Varying an antibody Fv against a bacterial Rrf2 family regulator

The antibody Fv studied here covers a largely helical surface of a bacterial Rrf2 family transcriptional regulator. The patch includes a tyrosine and several aliphatic side chains, along with basic and acidic residues on the helices and neighbouring loops.

Target sequence: MFSNSSKYALKAVLYLAVNSSESNKILAKNISEPINVPQAYLAKLLQELSRYNIVSSTRGPNGGFYLSGQNKKTTLIEIVNVIDGDNRLNSCLLSLQNCDNEKPCPLHEFAAPFRTDLLKNLENSSIEDLALSVKKGNSFLPL

Starting Fv: VH: QVQLVQSGAEVKKPGASVKVSCKAFGYTFTSYALHWVRQAPGQGLEWVGWILPIVGRTNYAQKFQGRVTMTRDTSISTAYMELSRLRSDDTAVYYCARAGPLERGFDIWGQGTMVTVSS VL: DIQMTQSPSSVSASVGDRVTIACRASESVDDDLNWYQQRPGKAPQLLIYAADSLESGVPSRFSGSGSGTDFTLTINSLQPEDFATYYCQQADRAPFTFGGGTKLEIK

Structure prediction before any mutation:
Amino acid sequence: MFSNSSKYALKAVLYLAVNSSESNKILAKNISEPINVPQAYLAKLLQELSRYNIVSSTRGPNGGFYLSGQNKKTTLIEIVNVIDGDNRLNSCLLSLQNCDNEKPCPLHEFAAPFRTDLLKNLENSSIEDLALSVKKGNSFLPL
Amino acid sequence: QVQLVQSGAEVKKPGASVKVSCKAFGYTFTSYALHWVRQAPGQGLEWVGWILPIVGRTNYAQKFQGRVTMTRDTSISTAYMELSRLRSDDTAVYYCARAGPLERGFDIWGQGTMVTVSS
Amino acid sequence: DIQMTQSPSSVSASVGDRVTIACRASESVDDDLNWYQQRPGKAPQLLIYAADSLESGVPSRFSGSGSGTDFTLTINSLQPEDFATYYCQQADRAPFTFGGGTKLEIK
């Protein structure tokens, strides 16, 4: 369903939502270790998210990544779009890249209803919504 | 074919507003960030801001904060940039450009819209 | 804001020459540096992204190098169609500032 890039981006953003603040900025290596994502790859994802104000960063010796209050209002759909562009949201259930009318996968018709529901959920869910669920113990950070 | 097609040239007086359109063809409009860049005659490129068409969230260069508004209409795959309280130094060609993901730069540019501000 | 300084502001060269254009950022931008070509009367076109990655369809005589603050665009074996203005742009963080441009004139 999601690319590895989108999964890693969502994990990183959720980690920051739970663990970071403007006064507690987190270096890329200290995010990559607990979520088990290669540091260089994660750094590129965090840079792209920062480029579009989904995460915040400060450079220098006291720098790192964090989520502002405004960052936490970002919807999950925005994260997926920024990282993957259009092809992942329209892929078939089996996460096939670009399952369109010219190259439909065998499950194309079965996947369309799940994609529609998934898109609505991503549009209606913010980082803040997921972080609250984790903090309340209703779910675990998938590390 | 993938392209961005902008509205035609505009002539405005100081103090007026201008709204430039940018229509996307050949790709899913809501899946890529769209940036606006301007270029005064004989001058270099100046970044104005971006919009994320999926939700309409924006970010503007501080120089334009309070005077620029970027919007979109996803039903017609069109982005807009409105600049208010125009002055003569706003005379420029205004470009929209699609940003590719993950550091891929601005890979598709509109043809540009000349905005002339004169008395 | 990150200031992007290009040098030289213009250069004259002959067909077949090797031309080098420099771009310096006021703060580190890692490898988030793009190069654009703009021919007279046309929109800019992406040449190089991520400091050294060549955009599809761009001739191999173009190359980019550098990281951090110092970047270089090199054109090997200059061709007549390379007459244009070249801009660097940092893509690390907003505002995504451009260099002042380098006008390449063919002798």
């Amino acid at each position: 369903m999601f690319s590895n890039s989108s999964k890693y981006a969502l994990k990183a953003v959720l980690y920051l939502a739970v663990n970071s603040s403007e006064s507690n900025k987190i270096l890329a290596k200290n995010i990559s270790e607990p979520i088990n994502v290669p540091q260089a790859y994660l750094a590129k994802l965090l840079q792209e998210l920062s480029r579009y104000n989904i995460v915040s960063s400060t450079r220098g010796p006291n720098g790192g990544f964090y989520l502002s209050g405004q960052n936490k209002k970002t919807t999950l759909i925005e994260i997926v779009n920024v990282i993957d562009g259009d092809n992942r949201l329209n892929s078939c259930l089996l996460s096939l890249q670009n399952c369109d009318n010219e190259k439909p996968c065998p499950l194309h018709e079965f996947a369309a209803p799940f994609r529609t529901d998934l898109l609505k959920n991503l549009e209606n869910s913010s980082i803040e919504d997921l972080a609250l669920s984790v903090k309340k113990g209703n779910s675990f950070l998938p590390l | 074919q993938v392209q961005l097609v902008q509205s035609g040239a505009e002539v405005k007086k100081p103090g007026a507003s201008v709204k430039v359109s940018c229509k996307a063809f050949g790709y899913t409009f809501t899946s890529y960030a769209l940036h606006w860049v301007r270029q005064a005659p004989g001058q270099g490129l100046e970044w104005v801001g971006w919009i994320l068409p999926i939700v309409g969230r924006t970010n503007y260069a501080q120089k334009f904060q309070g005077r620029v508004t970027m919007t979109r209409d996803t039903s017609i795959s069109t982005a807009y940039m409105e600049l208010s309280r125009l002055r003569s130094d706003d005379t420029a060609v205004y470009y929209c450009a699609r940003a590719g993901p993950l550091e891929r730069g601005f890979d598709i540019w509109g043809q540009g819209t000349m905005v002339t501000v004169s008395s | 804001d990150i200031q992007m300084t290009q040098s030289p502001s213009s250069v004259s060269a002959s067909v077949g020459d090797r031309v080098t254009i420099a771009c310096r950022a006021s703060e580190s931008v890692d490898d988030d540096l793009n190069w654009y070509q703009q021919r007279p009367g046309k929109a800019p076109q992406l040449l190089i992204y991520a400091a050294d990655s060549l955009e599809s369809g761009v001739p191999s005589r173009f190359s980019g190098s550098g990281s951090g603050t110092d970047f270089t665009l090199t054109i090997n074996s200059l061709q007549p169609e390379d007459f244009a203005t070249y801009y660097c742009q940092q893509a690390d963080r907003a505002p995504f500032t451009f260099g002042g441009g380098t006008k390449l004139e063919i002798k």

Every structure and every effect on binding described here comes from computation, not from experiment. Antibody residues carry H: for the heavy chain or L: for the light chain, and target residues have no prefix. Numbering is sequential along each chain and follows no antibody scheme. Each candidate is made from, and compared with, the parent sequence, meaning the best design so far.

The first candidate pairs L:D31E with L:F96N and ranks far worse. In the parent sequence, L:Asp31 of CDR-L1 forms a salt bridge with Lys44, and L:Phe96 of CDR-L3 lies against Arg51. Glutamate keeps the charge on a longer arm, while asparagine gives up the aromatic face. The candidate cannot be placed reliably on the target, so its contacts are unknown.

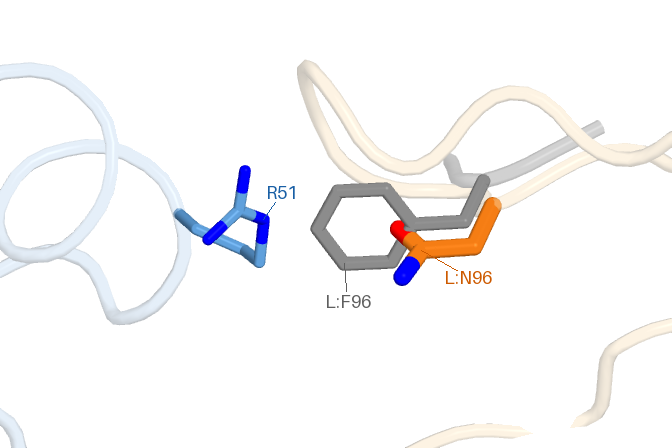
L:F96N near Arg51, with the old side chain in gray, the new one in orange and the target residue in blue. The close-ups each come from a single predicted structure, whose polar contacts are dashed; the text counts only contacts that most of the models share.

Combining H:R57A and H:E103R leaves predicted affinity about the same. H:Arg57 of CDR-H2 loses its salt bridge to Glu78 and its hydrogen bond to the Tyr52 backbone. In CDR-H3, a salt bridge to Lys44 gives way to an arginine that packs against the lysine despite their like charges. Neither original salt bridge appears essential, but the parent sequence stays.

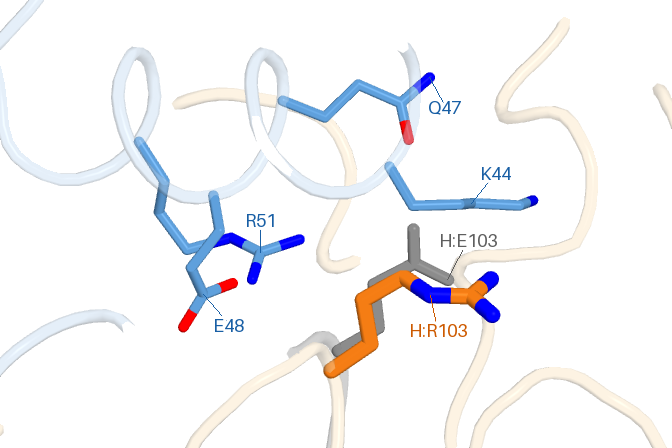
H:E103R with Lys44, Gln47, Glu48 and Arg51.

With H:T28Q and H:R57L, the modelled interface deteriorates sharply. H:Thr28 of CDR-H1 normally hydrogen bonds to Asp86, and leucine cannot reproduce the polar contacts of H:Arg57. No dependable structure emerges. Since alanine is tolerated at H:57 in the previous candidate, losing the arginine is unlikely to be the whole explanation.

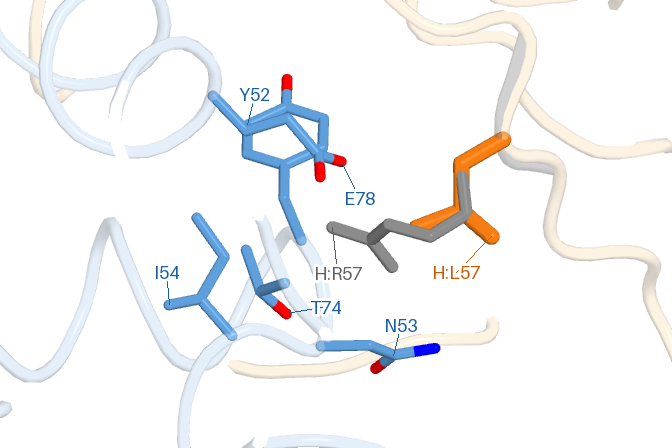
H:R57L laid onto the earlier design's pose, near Tyr52, Asn53 and Glu78.

The pair H:R57K and L:S28G is predicted to destabilize the complex greatly. Lysine retains the charge that complements Glu78, and L:Ser28 only grazes Arg59, yet the binding geometry becomes uncertain. The old contacts do not explain so large a loss, although glycine might loosen CDR-L1.

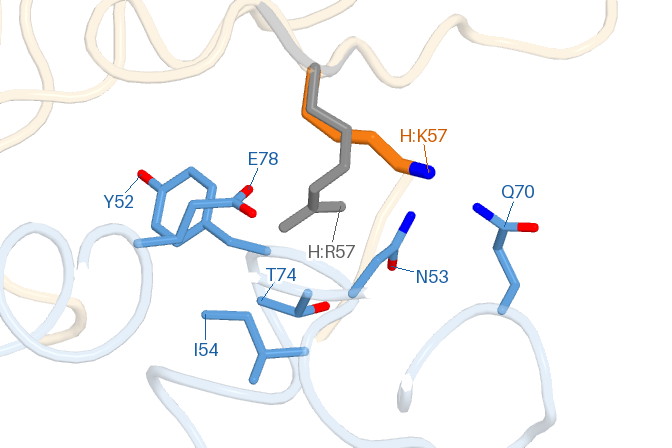
H:R57K superimposed on the earlier design's pose, near Tyr52, Thr74 and Glu78.

A candidate carrying H:I54L and L:D92W ranks level with the parent sequence and is not kept. Leucine preserves the packing on Ile77 and also reaches Asn81. Tryptophan keeps the backbone hydrogen bond from L:92 to Gln47, but trades the aspartate's side-chain hydrogen bond to Gln47 and salt bridge to Arg59 for packing on Gln47. The gains and losses may cancel.

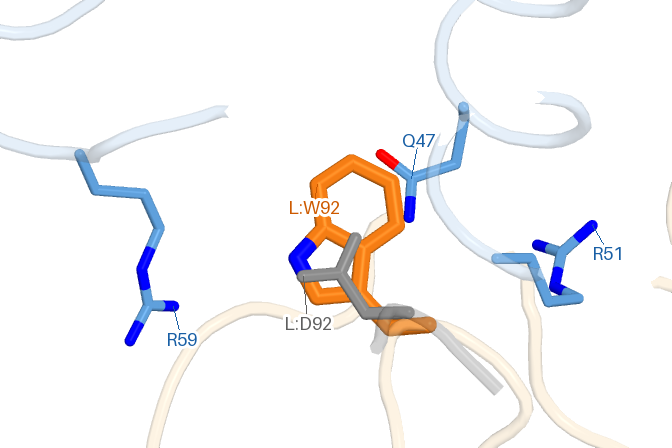
L:D92W with Gln47, Arg51 and Arg59.

Together, H:N59T and L:S28G are expected to reduce affinity severely. The original residues only brush Asn53 and Arg59, respectively, and the candidate has no trustworthy placement. Its shared substitution with an earlier poor candidate casts suspicion on L:S28G, without isolating it.

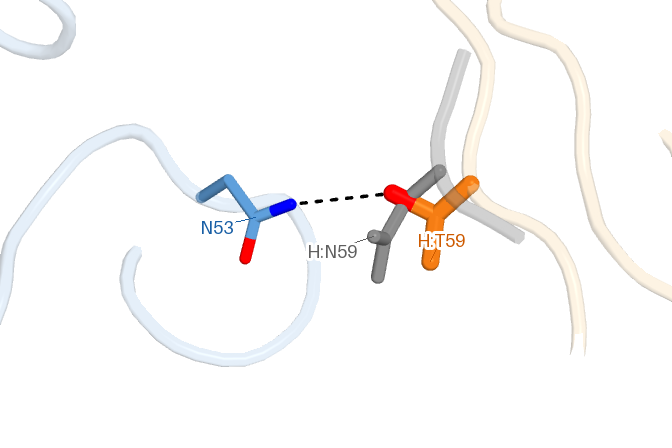
H:N59T beside Asn53.

When H:A33P accompanies L:D92W, the modelled interface improves greatly. Proline in CDR-H1 packs on Tyr52, as alanine does. L:Trp92 gives up the salt bridge but now lies against both Gln47 and Arg59, whose flat side-chain ends suit an aromatic ring. Elsewhere, the L:Ser28 backbone gains a hydrogen bond to Arg59, and H:Pro101 meets Asp84. Because L:D92W brings no gain alongside H:I54L, proline may contribute by stiffening its loop, alone or in concert with the tryptophan. Both substitutions enter the parent sequence.

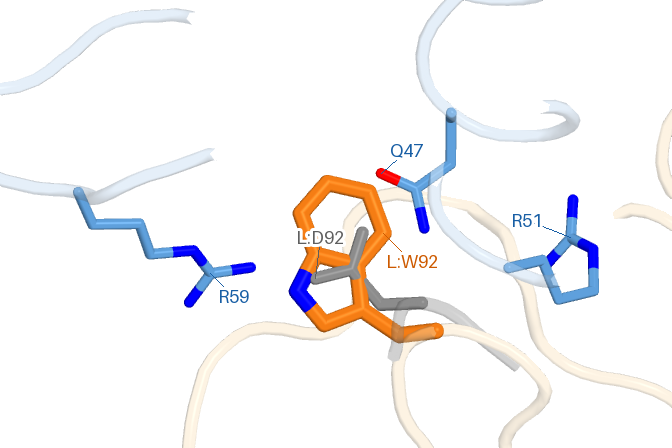
L:D92W among Gln47, Arg51 and Arg59.

Introducing H:S31D and L:D32R gives a candidate that ranks far worse, with no reliable bound structure. H:Ser31 rests on Gly85 and Asp86 in the parent sequence, and L:Asp32 forms a salt bridge with Arg51. Each substitution would bring like charges together, so repulsion is a plausible cause at either site.

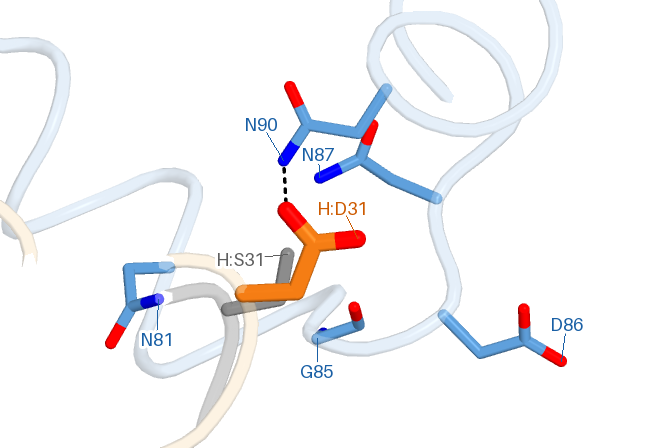
H:S31D near Asn81, Gly85 and Asp86.

The substitutions L:D32I and L:W92Q leave the predicted stability of the complex essentially unchanged. Isoleucine exchanges the Arg51 salt bridge for packing on Gln47, while glutamine makes only glancing contact with Gln47 and Arg59. The new packing may compensate, and neither the aspartate nor the tryptophan looks indispensable. The parent sequence is retained.

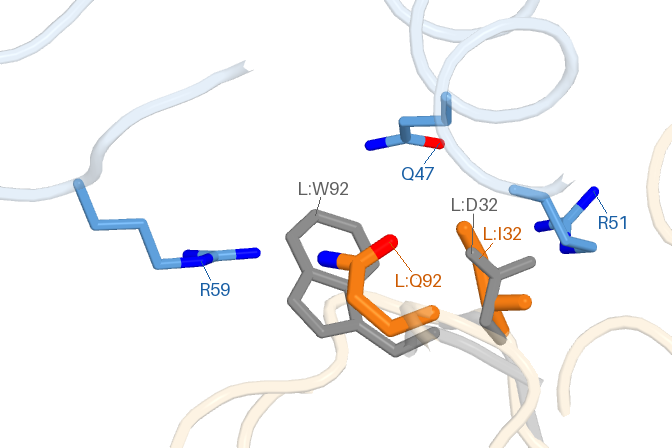
L:W92Q and L:D32I with Gln47, Arg51 and Arg59.

With H:P33G and L:S28G, expected affinity falls steeply, and the model cannot settle on a binding arrangement. Glycine removes the proline ring that touches Tyr52. It could still make the backbone hydrogen bond from L:28 to Arg59, so any harm there may come from flexibility, which could affect both loops.

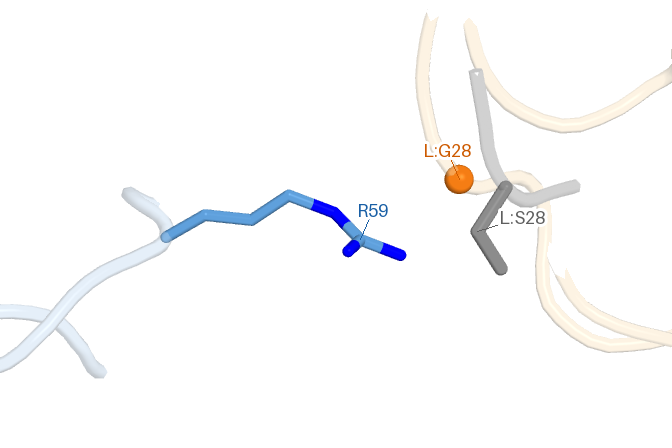
L:S28G beside Arg59.

The combination of H:F29L and H:G100V is predicted to stabilize the complex. Neither residue at H:29 touches the target consistently, and H:100 goes from a faint contact with Glu48 to no steady one. Other residues shift: H:Ile54 gains packing on Asn81, H:Pro101 moves from Asp84 to Val82, and H:Thr28 loses its hydrogen bond to Asp86. The benefit is probably indirect, through the shapes of CDR-H1 and CDR-H3. Both substitutions are carried forward.

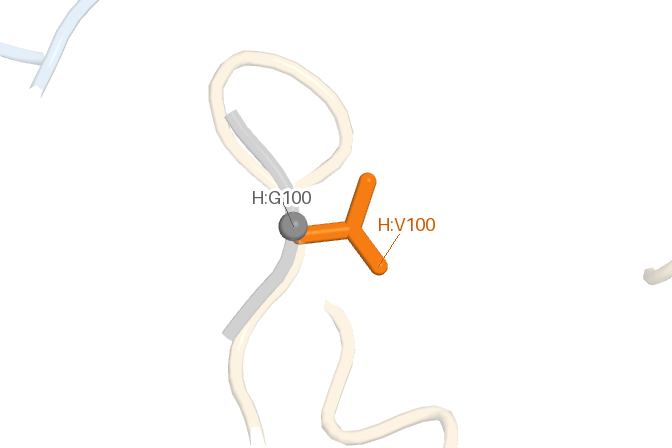
H:G100V, with no target residue close enough to be drawn.

Adding H:T30R and H:R104T is expected to enhance affinity. The backbone hydrogen bond from H:30 to Asn81 fades to a slight contact, and H:Ser31 takes over that bond. In CDR-H3, H:Arg104 sits close to the similarly charged Arg51, whereas the small, neutral threonine hardly meets it. Relief of that repulsion is a likely contributor, though the two effects cannot be separated. This candidate becomes the parent sequence.

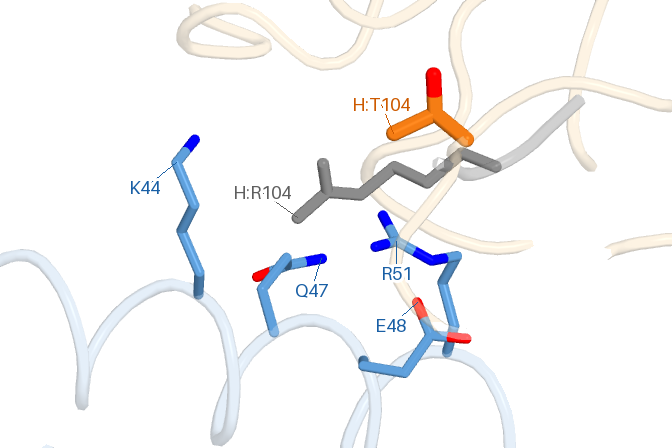
H:R104T with Lys44, Gln47, Glu48 and Arg51.

Under H:W50S and L:W92K, the modelled interface deteriorates badly. H:Trp50 of CDR-H2 packs on Tyr52 and Asn53 and hydrogen bonds to the Arg51 backbone, while serine scarcely reaches Tyr52. Lysine at L:92 keeps the backbone bond to Gln47 but replaces aromatic packing with a positive charge near Arg59. Lost packing and repulsion may both matter, and a new salt bridge from H:Arg30 to Glu123 does not make up the difference.

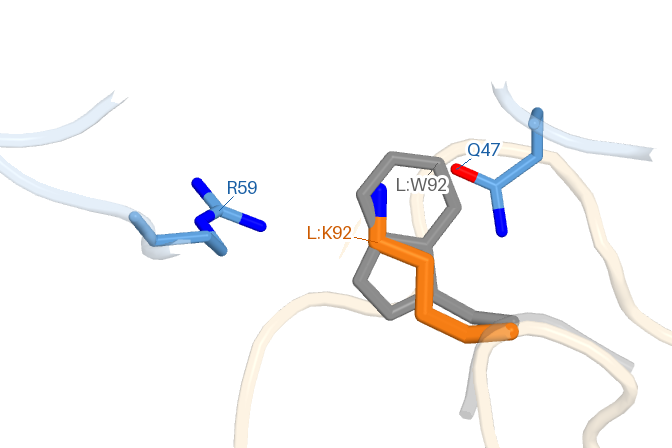
L:W92K with Gln47 and Arg59.

A candidate with L:D31N and L:F96V ranks worse than the parent sequence. Neutral asparagine loses the salt bridge to Lys44, and the shorter valine loses the packing on Arg51. Neither finds a steady new partner, so either loss could account for the decline.

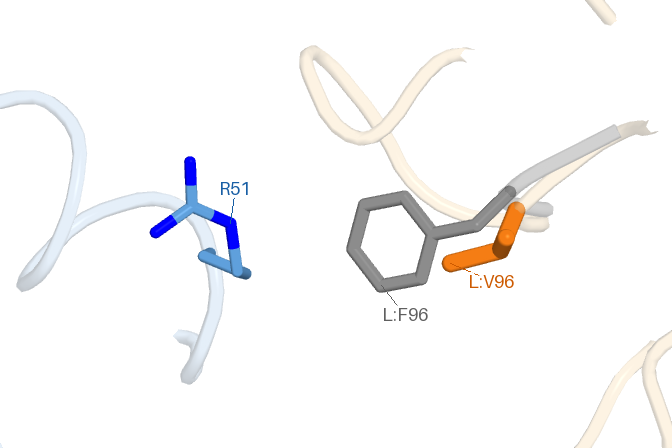
L:F96V near Arg51.

Pairing H:V100Y with L:F96D is predicted to destabilize the complex. H:Val100 lightly touches Glu48 in the current parent sequence, and tyrosine merely skims Asn87. L:Asp96 forms a salt bridge with Arg51, but L:Asp32 loses its own, and L:Ser28 and L:Trp92 lose their hydrogen bond and packing with Arg59. The new charge pair seems to displace an existing one while sacrificing aromatic contact.

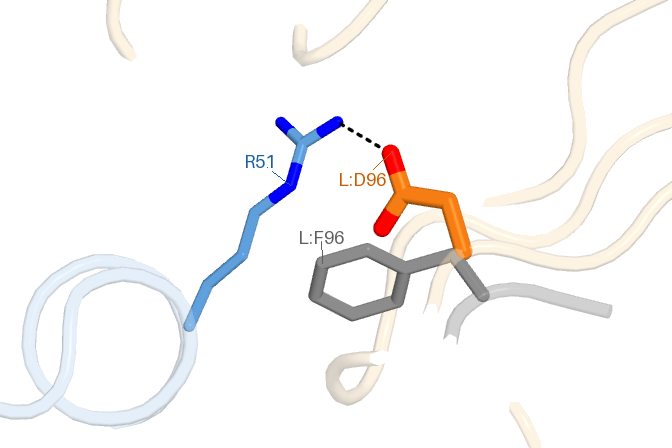
L:F96D near Arg51.

The best design overall carries H:F29L, H:T30R, H:A33P, H:G100V, H:R104T and L:D92W. It ranks far better than the starting Fv, and its interface is predicted with confidence.

Final Fv: VH: QVQLVQSGAEVKKPGASVKVSCKAFGYTLRSYPLHWVRQAPGQGLEWVGWILPIVGRTNYAQKFQGRVTMTRDTSISTAYMELSRLRSDDTAVYYCARAVPLETGFDIWGQGTMVTVSS VL: DIQMTQSPSSVSASVGDRVTIACRASESVDDDLNWYQQRPGKAPQLLIYAADSLESGVPSRFSGSGSGTDFTLTINSLQPEDFATYYCQQAWRAPFTFGGGTKLEIK

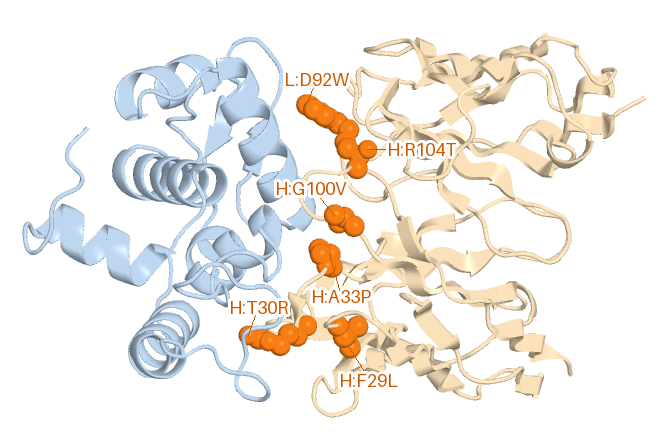
The whole final complex, with the target in pale blue, the Fv in pale orange and side chains that differ from the start as orange spheres.

For this target, the predictions favor a binder that surrounds Tyr52 with rings and nonpolar side chains, here H:Pro33, H:His35, H:Trp50 and H:Leu52. In the model, H:Ile54, H:Val55 and H:Pro101 extend that packing along the helix from Ile77 to Ile83, and H:Leu102 covers Leu45 and Glu48, although most of these positions are never varied. Leucine at H:29 with valine at H:100 is favored despite little direct contact.

Against the basic residues, the preferred arrangement has phenylalanine at L:96 on Arg51, tryptophan at L:92 on Gln47 and Arg59, aspartates at L:31 and L:32 facing Lys44 and Arg51, and a neutral residue at H:104. Isoleucine at L:32 with glutamine at L:92 is a comparable alternative, and the salt bridges from H:57 and H:103 appear dispensable in at least one combination.

The predictions argue against shrinking H:Trp50 or L:Phe96, placing positive charge near Arg51 or Arg59, placing negative charge near Asp86, and introducing glycine at H:33 or L:28. Since all substitutions come in pairs, each preference at a single position remains an inference.